Point mutations in a minibinder against a ubiquinone-binding protein

The surface covered by the binder lay on a ubiquinone-binding protein from unclassified Gammaproteobacteria, and took in the edge of a sheet, nearby loops and one side of the C-terminal helix. The 86-residue minibinder met it with its second and third helices. Structures and statements about binding all came from computation, and none was measured experimentally.

Target sequence: MHEVHRSALIPYTPQQMFDMVRDVERYPEFLSWVIDATTFEESETHQYASLALSVAGVRREIRTRNELIPGELLRLHLDQGPFQRFGGEWRFTDLGMGSRVELSLAFEFDNPVLVAAFGRGFVSVANRMVDDFCQRADVLYGG

Starting binder sequence: SAAERRALRRAERVLRAIMRFVRRLAARDSSPRVADLVEDAGNIARQAPGLTARNLVARLKLLRDKYPEELRRFDDAVDDADRQVR

Predicted structure:
Amino acid sequence: MHEVHRSALIPYTPQQMFDMVRDVERYPEFLSWVIDATTFEESETHQYASLALSVAGVRREIRTRNELIPGELLRLHLDQGPFQRFGGEWRFTDLGMGSRVELSLAFEFDNPVLVAAFGRGFVSVANRMVDDFCQRADVLYGG
Amino acid sequence: SAAERRALRRAERVLRAIMRFVRRLAARDSSPRVADLVEDAGNIARQAPGLTARNLVARLKLLRDKYPEELRRFDDAVDDADRQVR
């Protein structure tokens, strides 16, 4: 079982950060390991997301079913992918002049033999996600 | 610009002073609040190499506001750094 827990203080609103994280189809613009991303069956409270990943030269697809509480939470459930288990959440907390952004992920790969380079690479990019999203937020909302 | 680089170096000096202080505080205070402060300050330090002066100062202000009693000694330094980016 792999676990990722990362957080950051950032000078943008919880809603701004939530909107950026839910806009999954933009991920290829700033996450080099995401080569394609689509969303479907989307509402105010639910979203399916399908991501084509390229990590350590290995291509895999993941699909998640996401629960949304606008400005507060995006919770991920595995729908399809190379994981025996995958889940987690983004949480956004109002600090008045900005927000606290937290990512918690837990995952276990389906096939350990398949996974050596992909697995190490995926853990690495997962640990950078909060920082990468904060950099994107500075591009979108900063200045 | 030279002004932006000076402002960035000033904000970075404030961050380094805060980091030195919070590490000393954590050495003698094991409370959860101080642990949270160390974590929050460390996360800013990790992000700092990629930030503009304005974005770094904004994070320093958030940190100061979240831990006002612990970081009161830095109020003037943070305010001065903020003036340099406005």

Every mutation was made in the binder. Each mutant was compared with the template, meaning the best design up to that point, which at first was the starting sequence.

D65Y replaced an aspartate on helix 3 that only grazed target Met97. The mutation was predicted to be severely damaging. The mutant could not be placed on the target with confidence, and the faint original contact did not explain so large an effect.

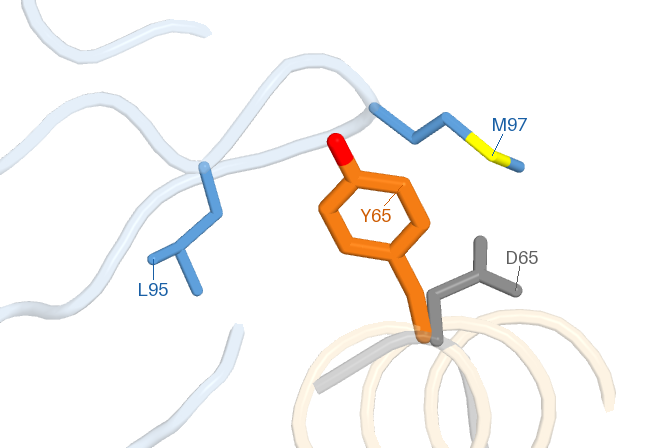
D65Y, overlaid on the template pose, near target Leu95 and Met97, with the old side chain gray, the new one orange and target residues blue. Only one of the repeated predictions is pictured each time, with dashes for its possible hydrogen bonds; only those that persist from model to model count as bonds in the text.

In Q47R, the residue exchanged was a helix 2 glutamine that hydrogen-bonded to target Asp131. The modelled interaction became much weaker. The arginine lay against target Gln135 instead of pairing with Asp131, and binder Asn43 lost a hydrogen bond to target Ser7, although binder Glu39 and Asn55 gained polar contacts. The longer side chain may have overshot a partner that glutamine reached well.

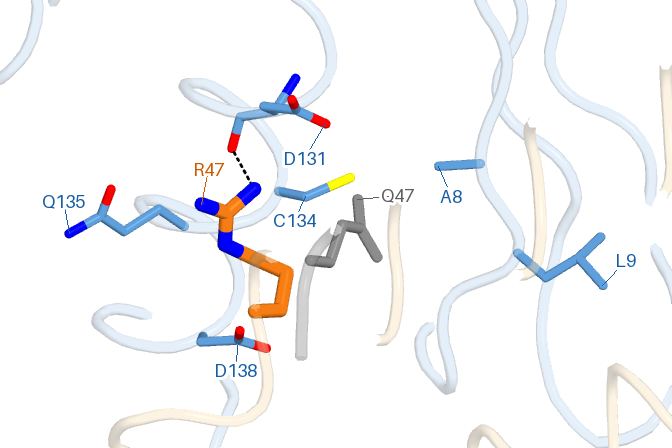
Q47R with target residues including Asp131, Cys134 and Gln135.

R59L altered a helix 3 arginine that rested against target Pro11 and formed a salt bridge with target Asp138. This mutant was expected to be a weaker binder. Leucine contacted target Leu9, Ile10 and Pro11, but the salt bridge was gone and the hydrogen bonds of helix 2 were rearranged. The added nonpolar contact apparently did not make up for the lost charge pair.

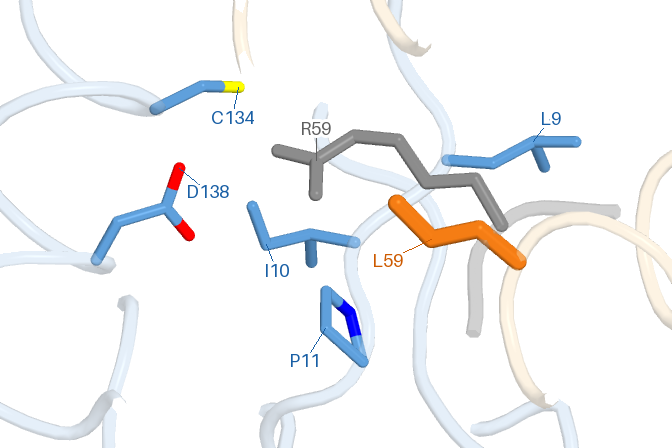
R59L with target Leu9, Ile10, Pro11, Cys134 and Asp138.

R54S shortened another helix 3 arginine, which brushed Gly143 at the target's C-terminus. The modelled interface deteriorated. Serine made no lasting contact with the target, but so little contact had been lost that the cause remained uncertain.

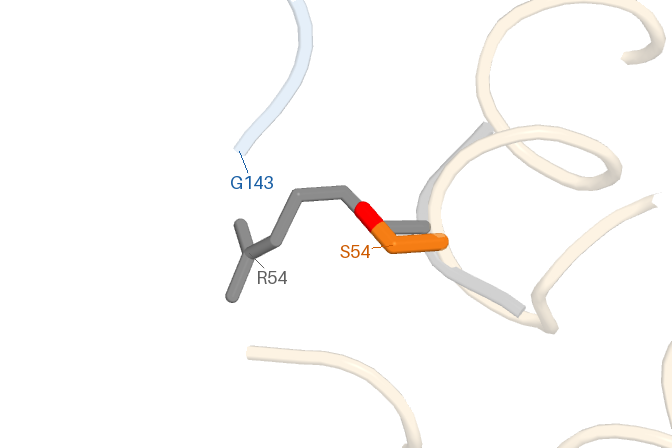
R54S near target Gly143.

R59N put a small amide in place of the arginine that touched target Pro11 and paired with Asp138. It was predicted to be highly damaging, and no reliable binding arrangement emerged. Asparagine, short and neutral, could probably supply neither the nonpolar stem nor the charged tip of arginine.

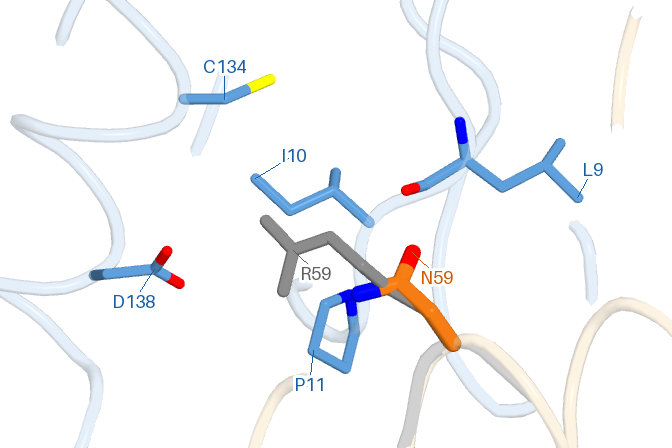
R59N, overlaid on the template pose, with target residues including Pro11 and Asp138.

G50R added a side chain to helix 2 where glycine had made no persistent target contact. The modelled interaction grew stronger, and the mutant became the template. Arg50 lay along target Gln135 and formed a salt bridge with Asp138. Binder Asp36 also paired with target Arg100, while binder Glu39 contacted target Arg6 and took over from Asn43 in bonding to the Ser7 backbone. The gain plausibly came from reaching an unused part of the target helix, and arginine also favors helical structure more than glycine does.

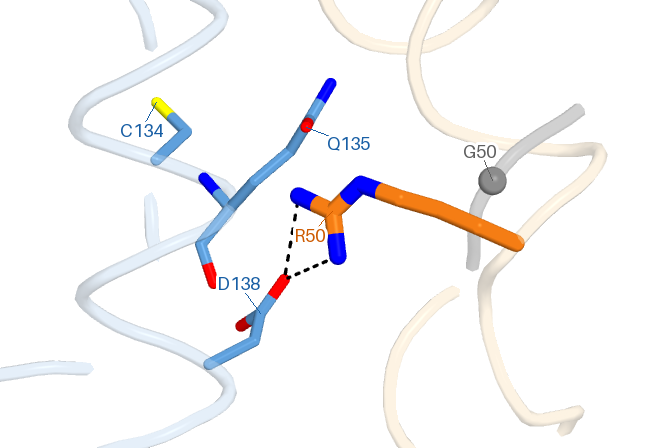
G50R with target Cys134, Gln135 and Asp138.

On this template, R46T replaced a helix 2 arginine that formed a salt bridge with target Asp131 but also sat near the like-charged target Arg6. A far weaker binder was predicted. Threonine scarcely reached Asp131, and the pair between binder Asp36 and target Arg100 disappeared. Any relief from repulsion seemed to matter less than the salt bridge to Asp131.

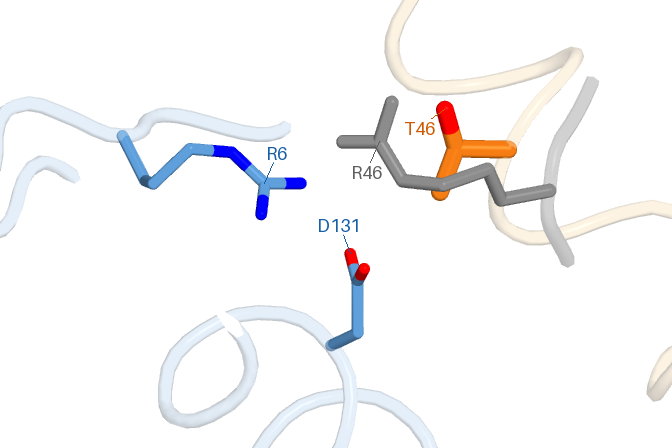
R46T with target Arg6 and Asp131.

E39K reversed the charge of a helix 2 glutamate that paired with target Arg6 and hydrogen-bonded to the backbone of target Ser7. The modelled interface deteriorated sharply. Lysine kept only a glancing contact with Ser7, and the neighboring binder residues Asp36 and Asp40 lost their links to target Arg100 and Ser7, respectively. A positive side chain was probably ill suited to this arginine-bearing stretch of sheet.

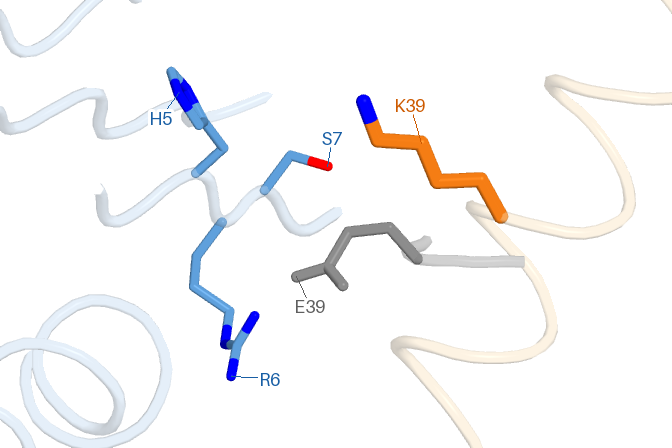
E39K with target His5, Arg6 and Ser7.

N55V changed a helix 3 asparagine that lightly touched target Pro11, Tyr12 and Asp138. The modelled interaction became much weaker. Valine made only marginal contacts with target Tyr12, Asp138 and Gly142, and binder Arg50 lost its salt bridge to Asp138. A branched, nonpolar side chain may have suited both the helix and these polar surroundings poorly, though the contacts alone hardly accounted for the size of the drop.

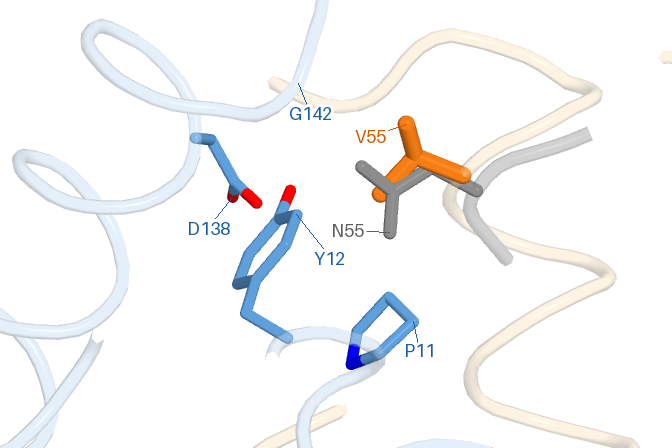
N55V with target Pro11, Tyr12, Asp138 and Gly142.

R59M substituted a long, uncharged side chain for the arginine, which in this template lay against target Ile10 and Pro11 and paired with Asp138. The mutant was expected to be a much weaker binder. Its position on the target was too uncertain for contacts to be assigned, suggesting that length without a positive charge was insufficient.

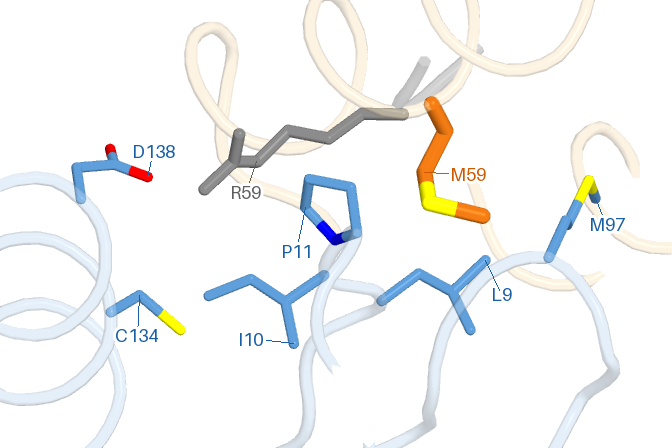
R59M with target residues including Ile10, Pro11 and Asp138.

K66Y exchanged a helix 3 lysine that contacted target Leu9 and Arg100, bringing its charge close to that of the arginine. The mutation was predicted to be advantageous and joined G50R in the template. Tyrosine kept both contacts and extended to target Leu95. It probably helped by removing repulsion and covering the leucines with an aromatic ring. Binder Arg50 no longer paired with target Asp138, so that salt bridge did not appear essential.

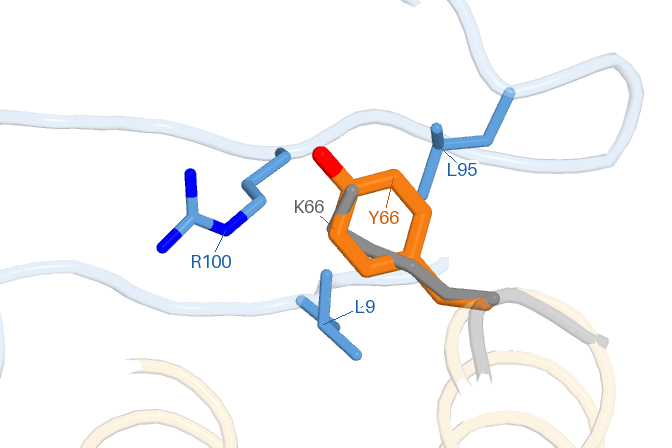
K66Y with target Leu9, Leu95 and Arg100.

A11G removed a methyl group from helix 1, at a position with no sustained target contact. It was predicted to be tolerated, with essentially no change, and was not carried forward. Glycine likewise stayed clear of the target, consistent with a position outside the interface.

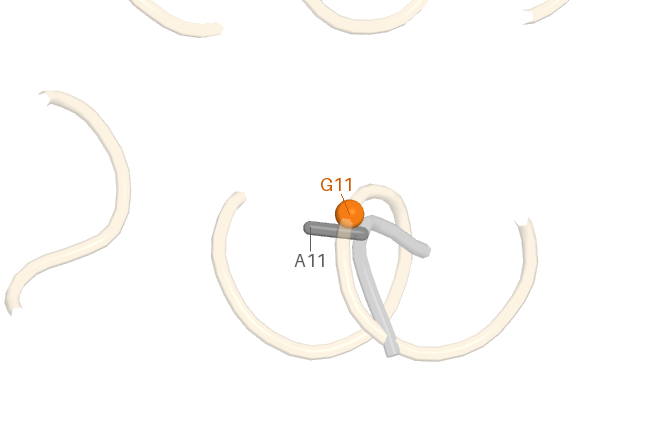
A11G, with no target residue close enough to be drawn.

R59A truncated the arginine that spanned target Ile10, Pro11 and Asp138. The modelled interface deteriorated greatly. Alanine only skimmed Pro11, and although binder Gln47 gained a hydrogen bond to target Asp138, binder Asp36 and Asn43 lost polar contacts. The neutral hydrogen bond was apparently a poor substitute for the arginine's charge and bulk.

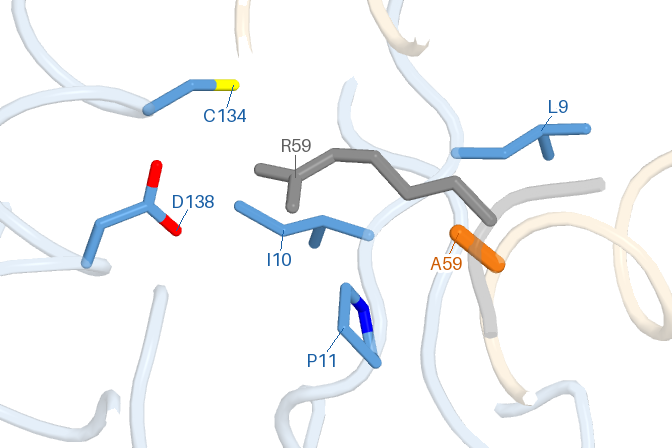
R59A with target residues including Ile10, Pro11 and Asp138.

R46V placed a nonpolar residue where arginine formed the salt bridge with target Asp131. The modelled interaction was much weaker. Valine made minimal contact with Asp131, and binder Asn43 shifted from that residue to target Arg6 and Ser7. Binder Arg50 regained its pairing with target Asp138, but this did not compensate. Together with R46T, the result suggested a need for reach and positive charge, although both replacements were also beta-branched and so less favorable in a helix.

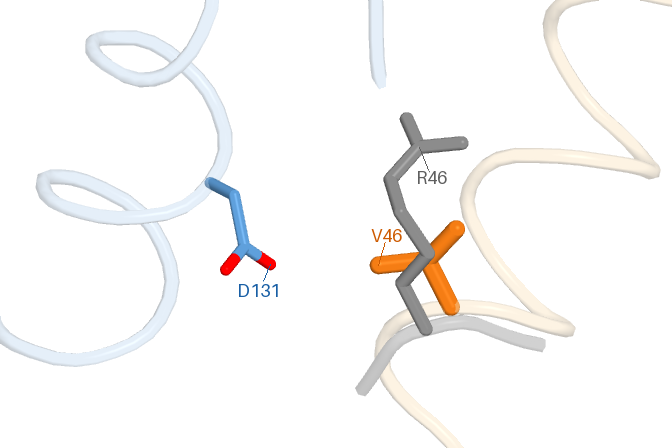
R46V with target Asp131.

L62F enlarged a helix 3 leucine nestled among target Leu9, Ile10, Pro11, Leu95, Met97 and Gly98. A weaker binder was expected. Phenylalanine touched the same residues, but on helix 2, Asp36 and Glu39 lost their salt bridges to target Arg100 and Arg6, while new hydrogen bonds formed to target Ser7. The larger ring may have nudged the binder away from its earlier fit.

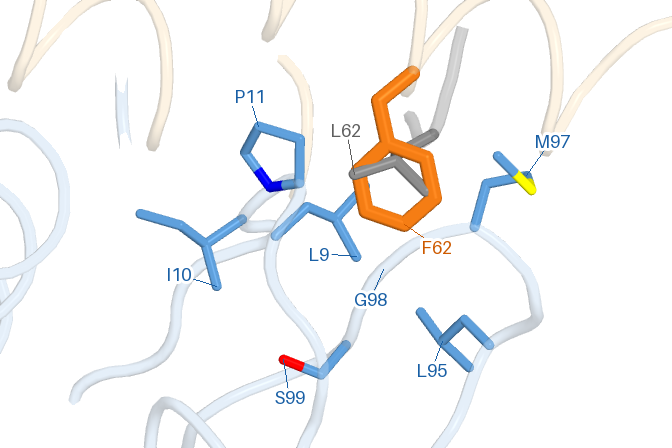
L62F with target residues including Leu9, Ile10, Pro11, Leu95 and Met97.

L62R introduced a charge in place of the same leucine, within the patch formed by the target's Leu9 to Pro11 segment and Met97 loop. It was predicted to be very damaging, and the model settled on no dependable complex. Burying a long, charged side chain in this largely nonpolar site was probably too costly.

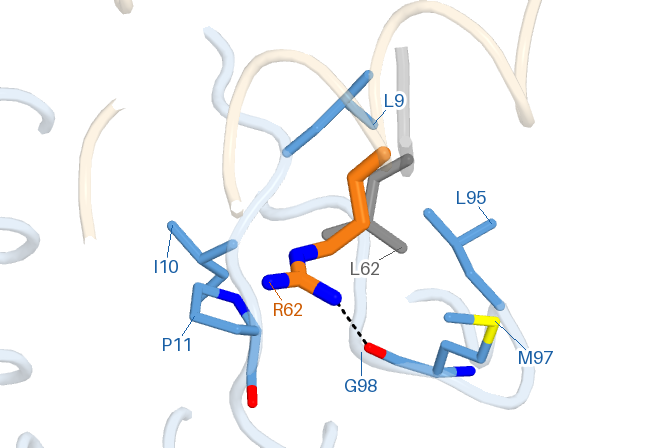
L62R with target Leu9, Ile10, Pro11, Leu95, Met97 and Gly98.

R59E reversed the charge of the arginine that touched target Ile10 and Pro11 and paired with Asp138. The modelled interaction became far weaker, with no trustworthy placement of the binder. Glutamate would be expected to repel Asp138, although the neutral replacements indicated that losing the arginine was already costly.

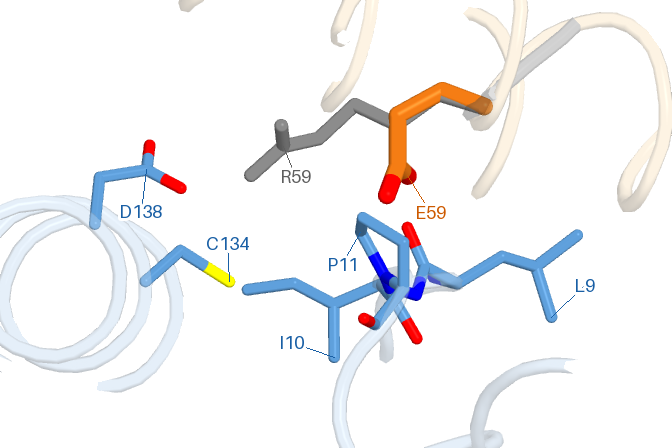
R59E, overlaid on the template pose, with target residues including Pro11 and Asp138.

The best design overall was G50R+K66Y. It was expected to be a much stronger binder than the starting design, and its interface was predicted with confidence.

Final binder sequence: SAAERRALRRAERVLRAIMRFVRRLAARDSSPRVADLVEDAGNIARQAPRLTARNLVARLKLLRDYYPEELRRFDDAVDDADRQVR

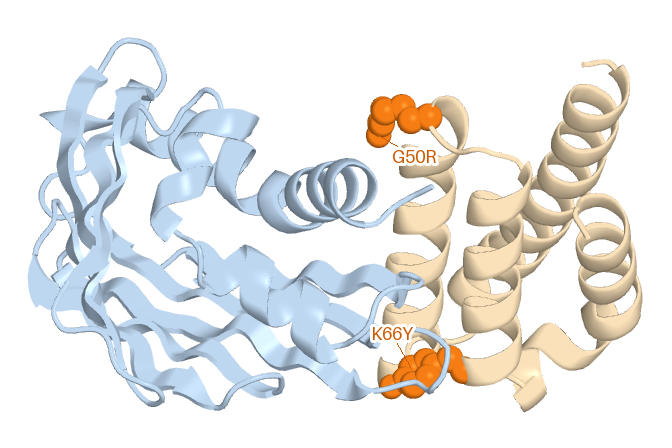
The final complex, with the target pale blue, the binder pale orange and the side chains that differ from the start shown as orange spheres.

Taken together, the predictions favored a nonpolar center bordered by matched charges. On binder helix 3, leucine at 62 suited the target patch around Leu9, Pro11 and Met97, and tyrosine at 66 extended the coverage toward Leu95 and Arg100. Arginine at 59, lying against target Pro11 and pairing with Asp138, outperformed every replacement tried. On helix 2, the target helix was best met by arginine at 46 and glutamine at 47, both engaging Asp131, and by arginine at 50 against Gln135. The target sheet favored an acidic residue at binder position 39, opposite Arg6. Binder Asp36 and Asp40 paired with target Arg100, but were not themselves mutated.

The predictions argued against removing the positive charge at binder positions 46 and 59, placing lysine at 39 or 66 near the target's arginines, lengthening Gln47 to arginine, and adding bulk or charge at 62. They also favored keeping binder Arg54, Asn55 and Asp65, whose replacements weakened the modelled interaction even though the original contacts had been light.